A surface made largely of valine, leucine, phenylalanine and proline offers a binder few polar side chains to pair with, so recognition has to rely on nonpolar shape and on whatever backbone groups lie exposed. That was the problem posed by this site on an SseB protein N-terminal domain-containing protein from Actinomycetes.

Target sequence: MTTAEEFTLARVFDVVDPETGPGFEPGHPVVEDPEELRALVAYLTGGTPVLVTPSLLDDVLAPDRTAVVPMNFLTDGTWIWTDTVTYYLENHGLAPESGLLGHIRARGTVAPVPPDVVGRAAGFVLAPPAERTPVWSAG

Starting minibinder, 65 residues: MSAHRFEHNGKDYVVIYDEFQKYYVYFAEREDEGTIYLDEIGVIKSPEPISERIVEIIKKKIDEQ

A model of the two together, with the target as the first chain:
Amino acid sequence: MTTAEEFTLARVFDVVDPETGPGFEPGHPVVEDPEELRALVAYLTGGTPVLVTPSLLDDVLAPDRTAVVPMNFLTDGTWIWTDTVTYYLENHGLAPESGLLGHIRARGTVAPVPPDVVGRAAGFVLAPPAERTPVWSAG
Amino acid sequence: MSAHRFEHNGKDYVVIYDEFQKYYVYFAEREDEGTIYLDEIGVIKSPEPISERIVEIIKKKIDEQ
Repeated sequence: MTTAEEFTLARVFDVVDPETGPGFEPGHPVVEDPEELRALVAYLTGGTPVLVTPSLLDDVLAPDRTAVVPMNFLTDGTWIWTDTVTYYLENHGLAPESGLLGHIRARGTVAPVPPDVVGRAAGFVLAPPAERTPVWSAG
Repeated sequence: MSAHRFEHNGKDYVVIYDEFQKYYVYFAEREDEGTIYLDEIGVIKSPEPISERIVEIIKKKIDEQ
């Protein structure tokens, strides 16, 4: 019996080019409705921290904005995402991946997560290299 | 980027490799209420992919702190 994965880790980018790194495809969905944008940001920022790092990334869509994109991991107990997702939503209007977007729409509001669940989420994110692991993934 | 956890002298650490910028950043772990917080210790520049050799170099750097 294969155990089901307890968590789903949201993608950030559409593609990771071996030479130029992560990026977005031209048709990536955009959230244009200000009320929808605000609700999504509220949900994403309300997640419970899982892995907190001082590391910052460059904005792949604004080459002069270096070391501005955060990469902390958050959870609602079911999904795990990074505040990288939130950065691209707020600063470029880019929607979260469709699975996470559908999940947020169905859930409505984010709830606190018990520490034991948070600990398992952290373990999921930090799993051994052969099995898991980019700190984030294009898909 | 990829992240790797290792233990050294009874403490847990994480190293993150940026294969495009060719450097490793390594961190001490602190845990509080299930959340893992990473405190940056240092940086090593290397084009070499993560291996036991890289981890041993990092462990030596940690001991020199």

All structures and binding effects here were estimated by computation, and none was tested experimentally. At the start, the binder's fourth strand lay along a target strand, with binder I36 and L38 making backbone hydrogen bonds to the stretch from target V50 to V52. Each step mutated the incumbent, the best binder up to that point.

The first step was E33L, in a binder loop where the glutamate rested against target P115. This mutation was expected to reduce affinity greatly, and it was dropped. No reliable bound arrangement emerged. Leucine might seem a natural partner for a proline ring, but the loop may have needed a polar side chain.

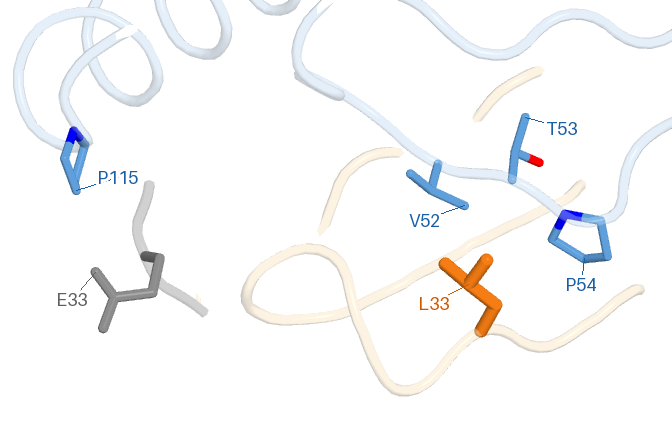
E33L overlaid on the earlier pose near target V52, T53, P54 and P115, with the old side chain gray, the new one orange and target residues blue. In every panel, a dashed line is a polar contact in that particular model; a bond that most other predictions lack is treated as absent in the text.

Step 2 combined R5F, G34A, Y37N and L38R. Binder R5 had touched target L126, G34 had grazed a patch including target V118 and G119, Y37 had met target V52, and L38 had lain against target L51 and T53 while bonding to the V52 backbone. Predicted affinity fell steeply, and the set was rejected. The variant could not be placed with confidence. Changing so much of the pairing strand may have disrupted it, though no single mutation could be blamed.

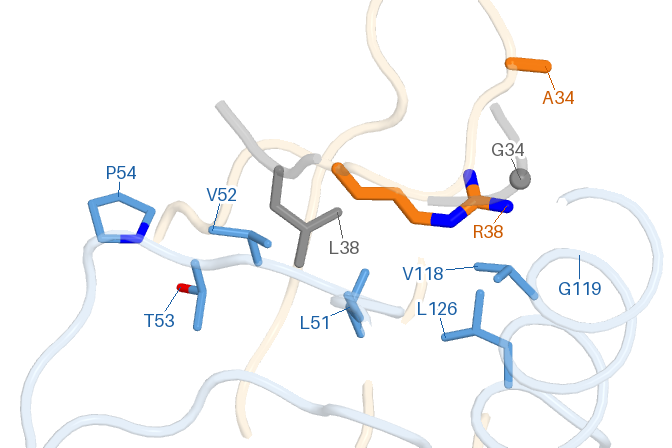
L38R and G34A with target L51, V52, T53, P54, V118, G119 and L126.

Step 3, E33V, returned to the glutamate beside target P115. Valine was expected to reduce affinity sharply, so the starting design stayed. Again the binding geometry was uncertain. Since a smaller hydrocarbon also failed, lost polarity seemed a likelier cause than size.

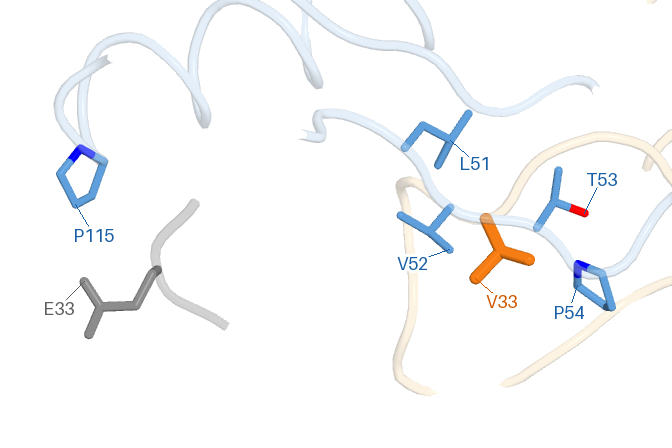
E33V laid onto the earlier pose, with target L51 through P54 and P115.

In step 4, H4M, R5W, F20I and E33Y came together. Binder H4 had been just within reach of target P129, R5 against target L126, F20 against target P18 and G21, and E33 against target P115. The expected result was a large loss of affinity, and none was kept. No dependable complex was found. Replacing E33 with a mostly nonpolar residue fitted the earlier pattern, but the other mutations could also have contributed.

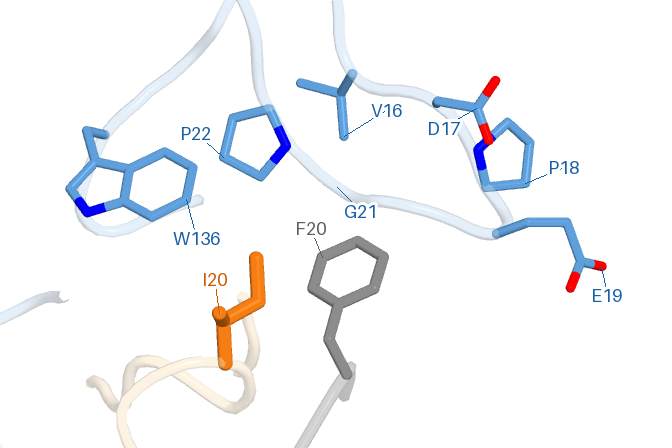
F20I superimposed on the earlier pose, with target residues including V16, P18, G21 and P22.

Step 5 made F27L in the third strand, where the phenylalanine had contacted target P54. Affinity was expected to stay about level, and the incumbent remained. The leucine found no lasting partner, and the binder shifted: its I16 reached target M71 and F73, and its Q21 hydrogen-bonded to the target P18 backbone. Meanwhile binder F20 left target G21 and binder L38 left target L51, so gains and losses may have cancelled.

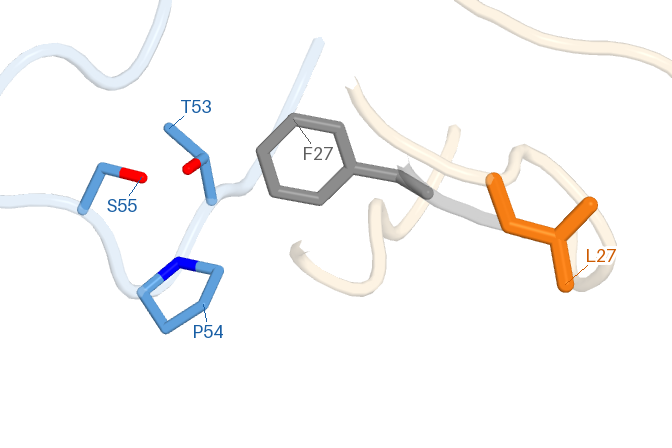
F27L beside target T53, P54 and S55.

Step 6 made R5M in the first strand, where the arginine had leaned on target L126. The mutation was expected to enhance affinity, and this variant became the incumbent. M5 kept the L126 contact and added a backbone hydrogen bond to it. As the binder moved, its H4 met target P128 and its I16 met target M71 and F73, while its F20, F27 and L38 lost contact with target G21, P54 and L51, respectively. A flexible, uncharged side chain probably suited the leucine better than arginine had.

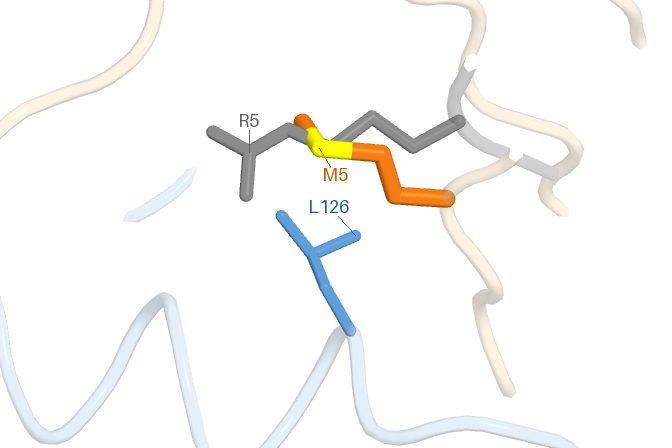
R5M next to target L126.

Step 7 tried E33N at the loop contact with target P115. Asparagine was expected to enhance affinity, and it was carried forward with R5M. N33 only brushed target P115 and V118, but the binder settled differently, bringing its D18 onto target L57 and its E19 onto target F13 and V16. The new M5 backbone bond was lost, as were the contacts of binder H4 with target P128 and binder I16 with target F73. Asparagine is polar and comfortable in turns, so it may have acted through loop shape.

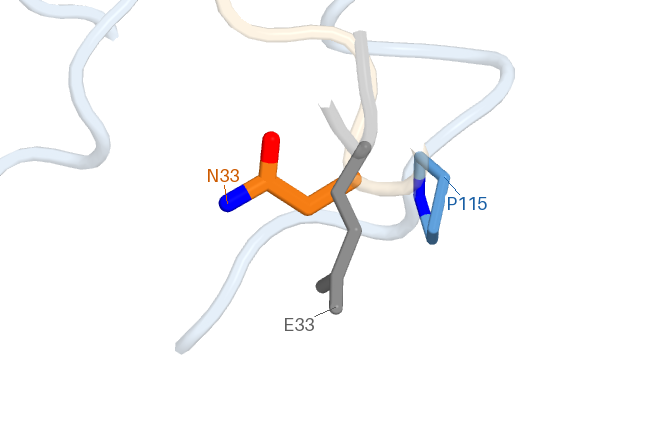
E33N with target P115.

Step 8, Y23H, altered a third-strand residue that had no persistent contact with the target. A large drop in affinity was predicted, and the incumbent stood. H23 made no lasting contact either, but the binder shifted and its D18 and E19 lost their hold on target L57, F13 and V16. New contacts with target V50, P54 and L126 apparently did not compensate. The contacts did not explain why the binder moved.

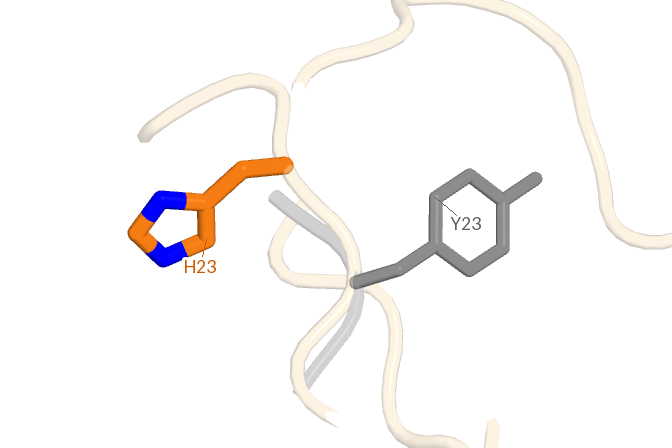
Y23H with the old binder laid onto the new pose and no target residue near enough to draw.

Step 9 was H4Y, at a histidine that lightly touched target L126 and P128. Little change in affinity was expected, and H4 was retained. The tyrosine did settle against target P128, a common pairing of aromatic ring and proline, but this contact seemed to add little.

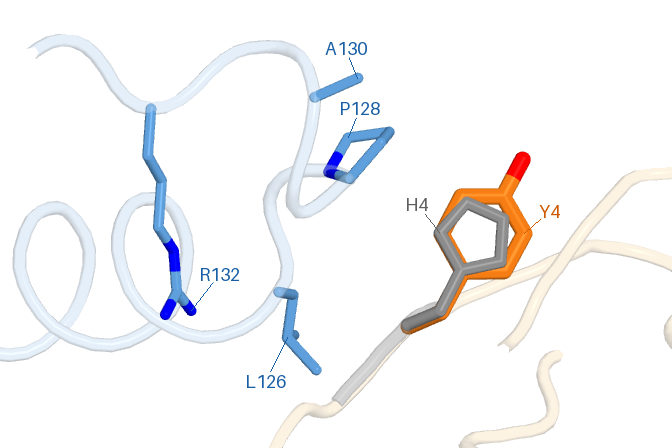
H4Y among target L126, P128, A130 and R132.

Step 10 introduced L38E. The leucine had lain against target V52 and T53 and shared a backbone hydrogen bond with V52. The mutation was expected to reduce affinity severely and was discarded. E38 held no stable contact, binder I36 lost target A122, and binder E40 lost its hydrogen bond to target S55, although binder H4 and I50 reached target P129. A carboxylate is costly to strip of water, which probably pulled this part of the strand away.

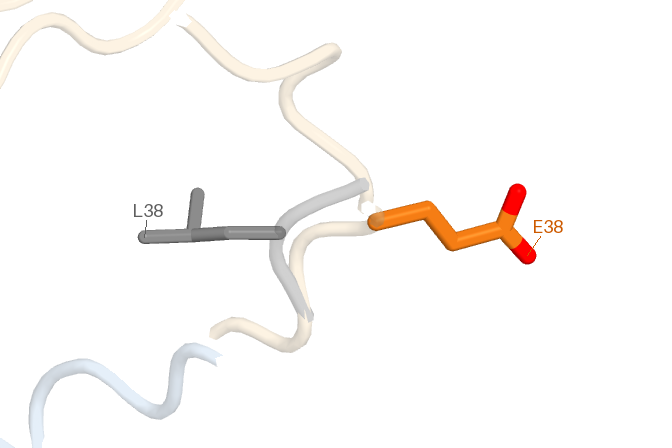
L38E, with the old binder superimposed on the new pose and no target residue within drawing range.

Step 11, A3Y, enlarged a first-strand residue that had skimmed target V125, L126 and P128. Expected affinity was much lower, so the alanine stayed. The tyrosine reached target L51, F73 and L126, and the displaced binder gained contacts along its fourth strand. However, binder M1 lost target F73, I16 lost target M71 and D18 lost target L57. The ring may have acted as a wedge, making its own contacts at the expense of others.

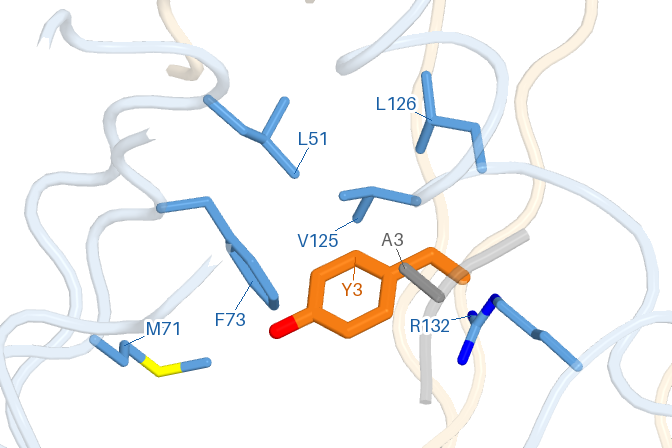
A3Y with target L51, M71, F73, V125, L126 and R132.

Step 12 grouped M1R, D18A, R30S and V55E. Binder M1 had rested on target M71 and F73, D18 had met target L57, R30 had grazed target G119 and A122, and V55, in the helix, had no regular target partner. Together they were expected to reduce affinity greatly, and they were set aside. No trustworthy placement was obtained. A charge beside target M71 and F73 was one plausible cause and a disturbed binder helix another, but the effects could not be separated.

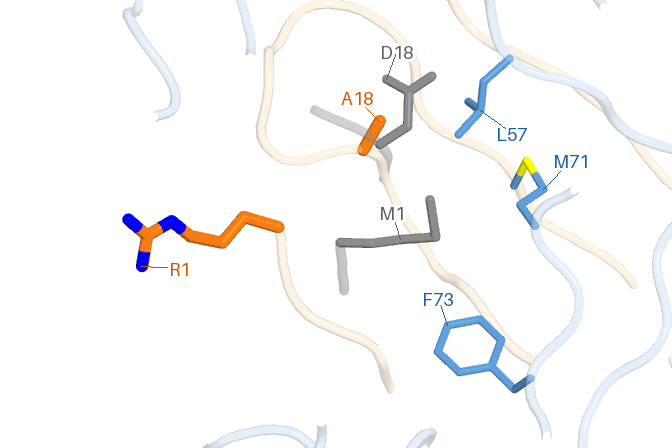
M1R and D18A overlaid on the earlier pose, with target L57, M71 and F73.

Step 13 made M1V alone, shortening the side chain that spanned target M71 and F73. This was expected to reduce affinity, though less drastically, and was not adopted. V1 kept only the F73 contact. With nothing gained elsewhere, the lost reach to M71 probably accounted for the decline.

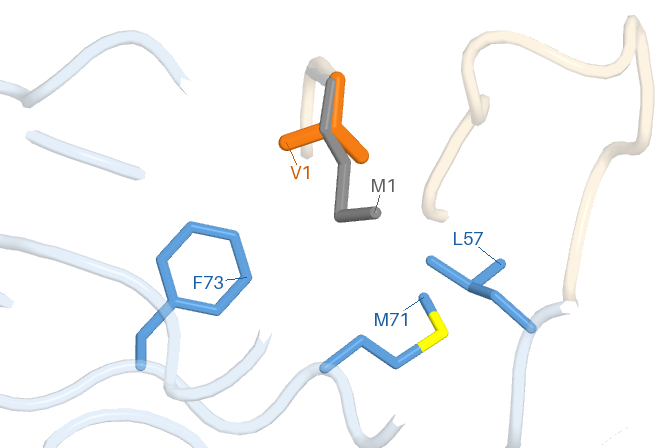
M1V near target L57, M71 and F73.

Step 14, N33A, removed the amide that sat at the fringe of target P115 and V118. Predicted affinity dropped sharply, and N33 remained. The model gave no convincing bound position. Alanine thus joined leucine and valine, suggesting that polarity mattered in this loop even with little direct contact.

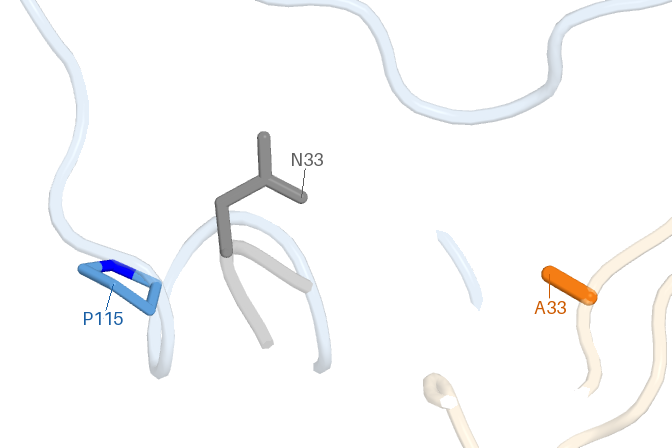
N33A laid onto the earlier pose beside target P115.

Step 15 combined M1P, Y23H, Y24H and I41V. Binder M1 had contacted target M71 and F73, and Y24 had covered target S55, L57 and M71, whereas Y23 and I41 had no sustained target contacts. The combination was expected to enhance affinity, and all of it entered the incumbent. P1 sat against target F73 and T82, H24 only grazed the tyrosine's former partners, H23 and V41 stayed unengaged, and binder H4 gained target P128 and P129. Proline's compact ring may have fitted well, but no mutation could be credited alone. Y23H, so damaging by itself, was tolerated in this company.

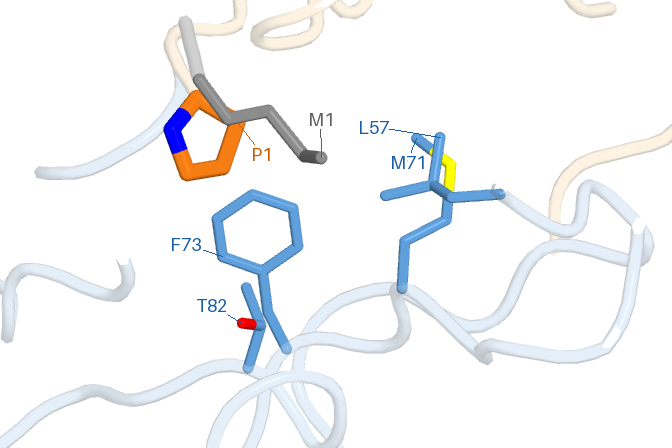
M1P with target L57, M71, F73 and T82.

Step 16 applied L38E to the new incumbent, whose leucine still touched target V52 and T53 and bonded to the V52 backbone. Once more it was expected to reduce affinity greatly, and leucine was kept. E38 merely skirted target P54. Binder T35 lost its packing against target P49 and binder I36 its backbone bond to target V50, while binder I16 gained target L51 and T53. The charge appeared to loosen strand pairing in both backgrounds.

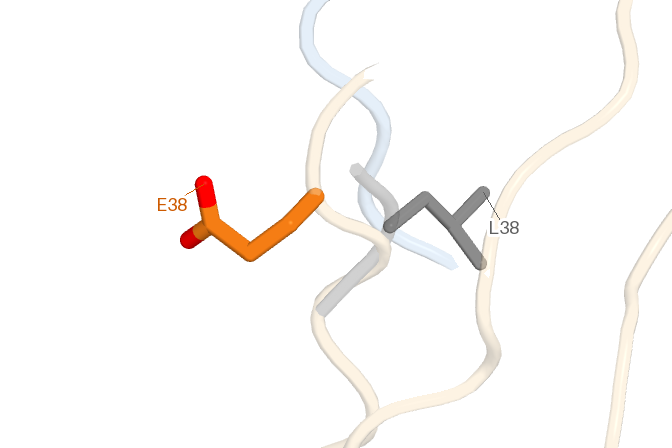
L38E with the old binder placed on the new pose, where no target residue is close enough to show.

Step 17, E19K, reversed the charge of a loop residue nestled against target F13, V16 and P22. A large reduction in affinity was expected, and the glutamate stayed. K19 kept only a faint touch on V16 and P22, and binder F20 took up target F13. Those partners are nonpolar, so poorer fit was a likely factor; the contacts did not reveal a role for charge.

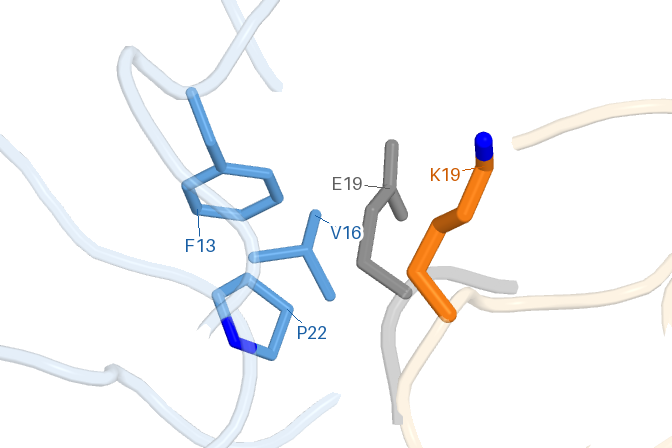
E19K with target F13, V16 and P22.

Step 18 was T35S, at a threonine that lay against target P49 and hydrogen-bonded to its backbone. Affinity was expected to be essentially unchanged, leaving the incumbent in place. The serine contacted target V50 instead, which may have offset the loss at P49.

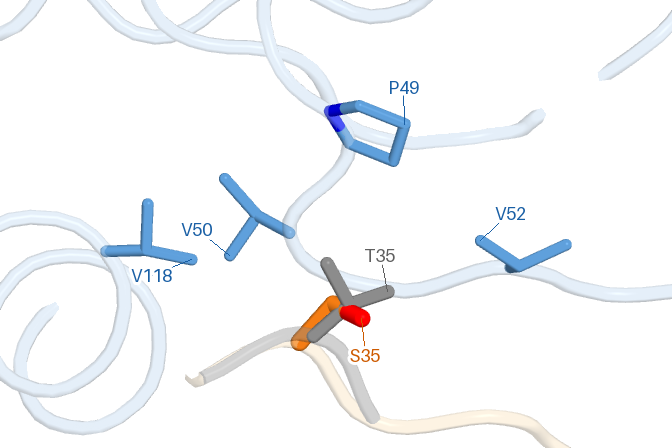
T35S with target P49, V50, V52 and V118.

The best design overall came from step 15 and carried M1P, R5M, Y23H, Y24H, E33N and I41V. Its interface was modelled with confidence, and its expected affinity was far above that of the starting design.

Final sequence: PSAHMFEHNGKDYVVIYDEFQKHHVYFAEREDNGTIYLDEVGVIKSPEPISERIVEIIKKKIDEQ

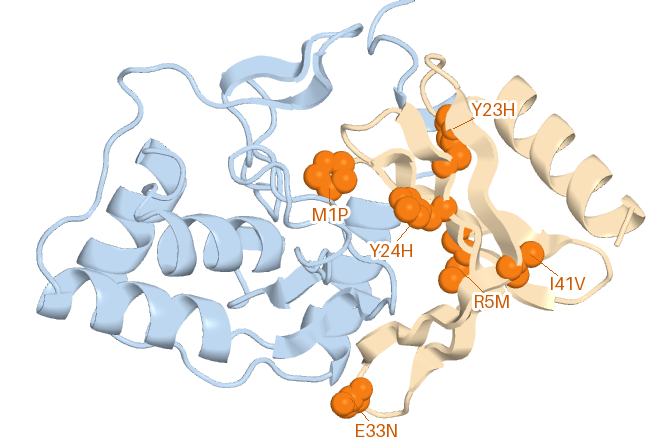
The whole final complex, with the target pale blue, the binder pale orange and side chains that differ from the start as orange spheres.

The predictions favored a binder that paired its strand at positions 35 to 38 with target P49 to T53. Binder I36 and L38 supplied backbone hydrogen bonds and, with Y37, nonpolar cover for target L51, V52 and T53, while position 35 accepted threonine or serine. Next to this strand, binder Y26 hydrogen-bonded to target T53 and S55, and binder E40 to S55, though neither was varied.

Around that core, the models preferred methionine to arginine at binder position 5, against target L126, and a nonpolar residue at position 1 that reached target F73 together with M71 or T82. They also favored glutamate over lysine at position 19, against target F13, V16 and P22, and a polar residue at position 33, where asparagine was the best tried. The swaps at positions 4 and 27, made singly, mattered little. The predictions argued against glutamate at 38, hydrocarbon side chains at 33, a bulky ring at 3, valine at 1, and histidine at 23 without its accompanying mutations.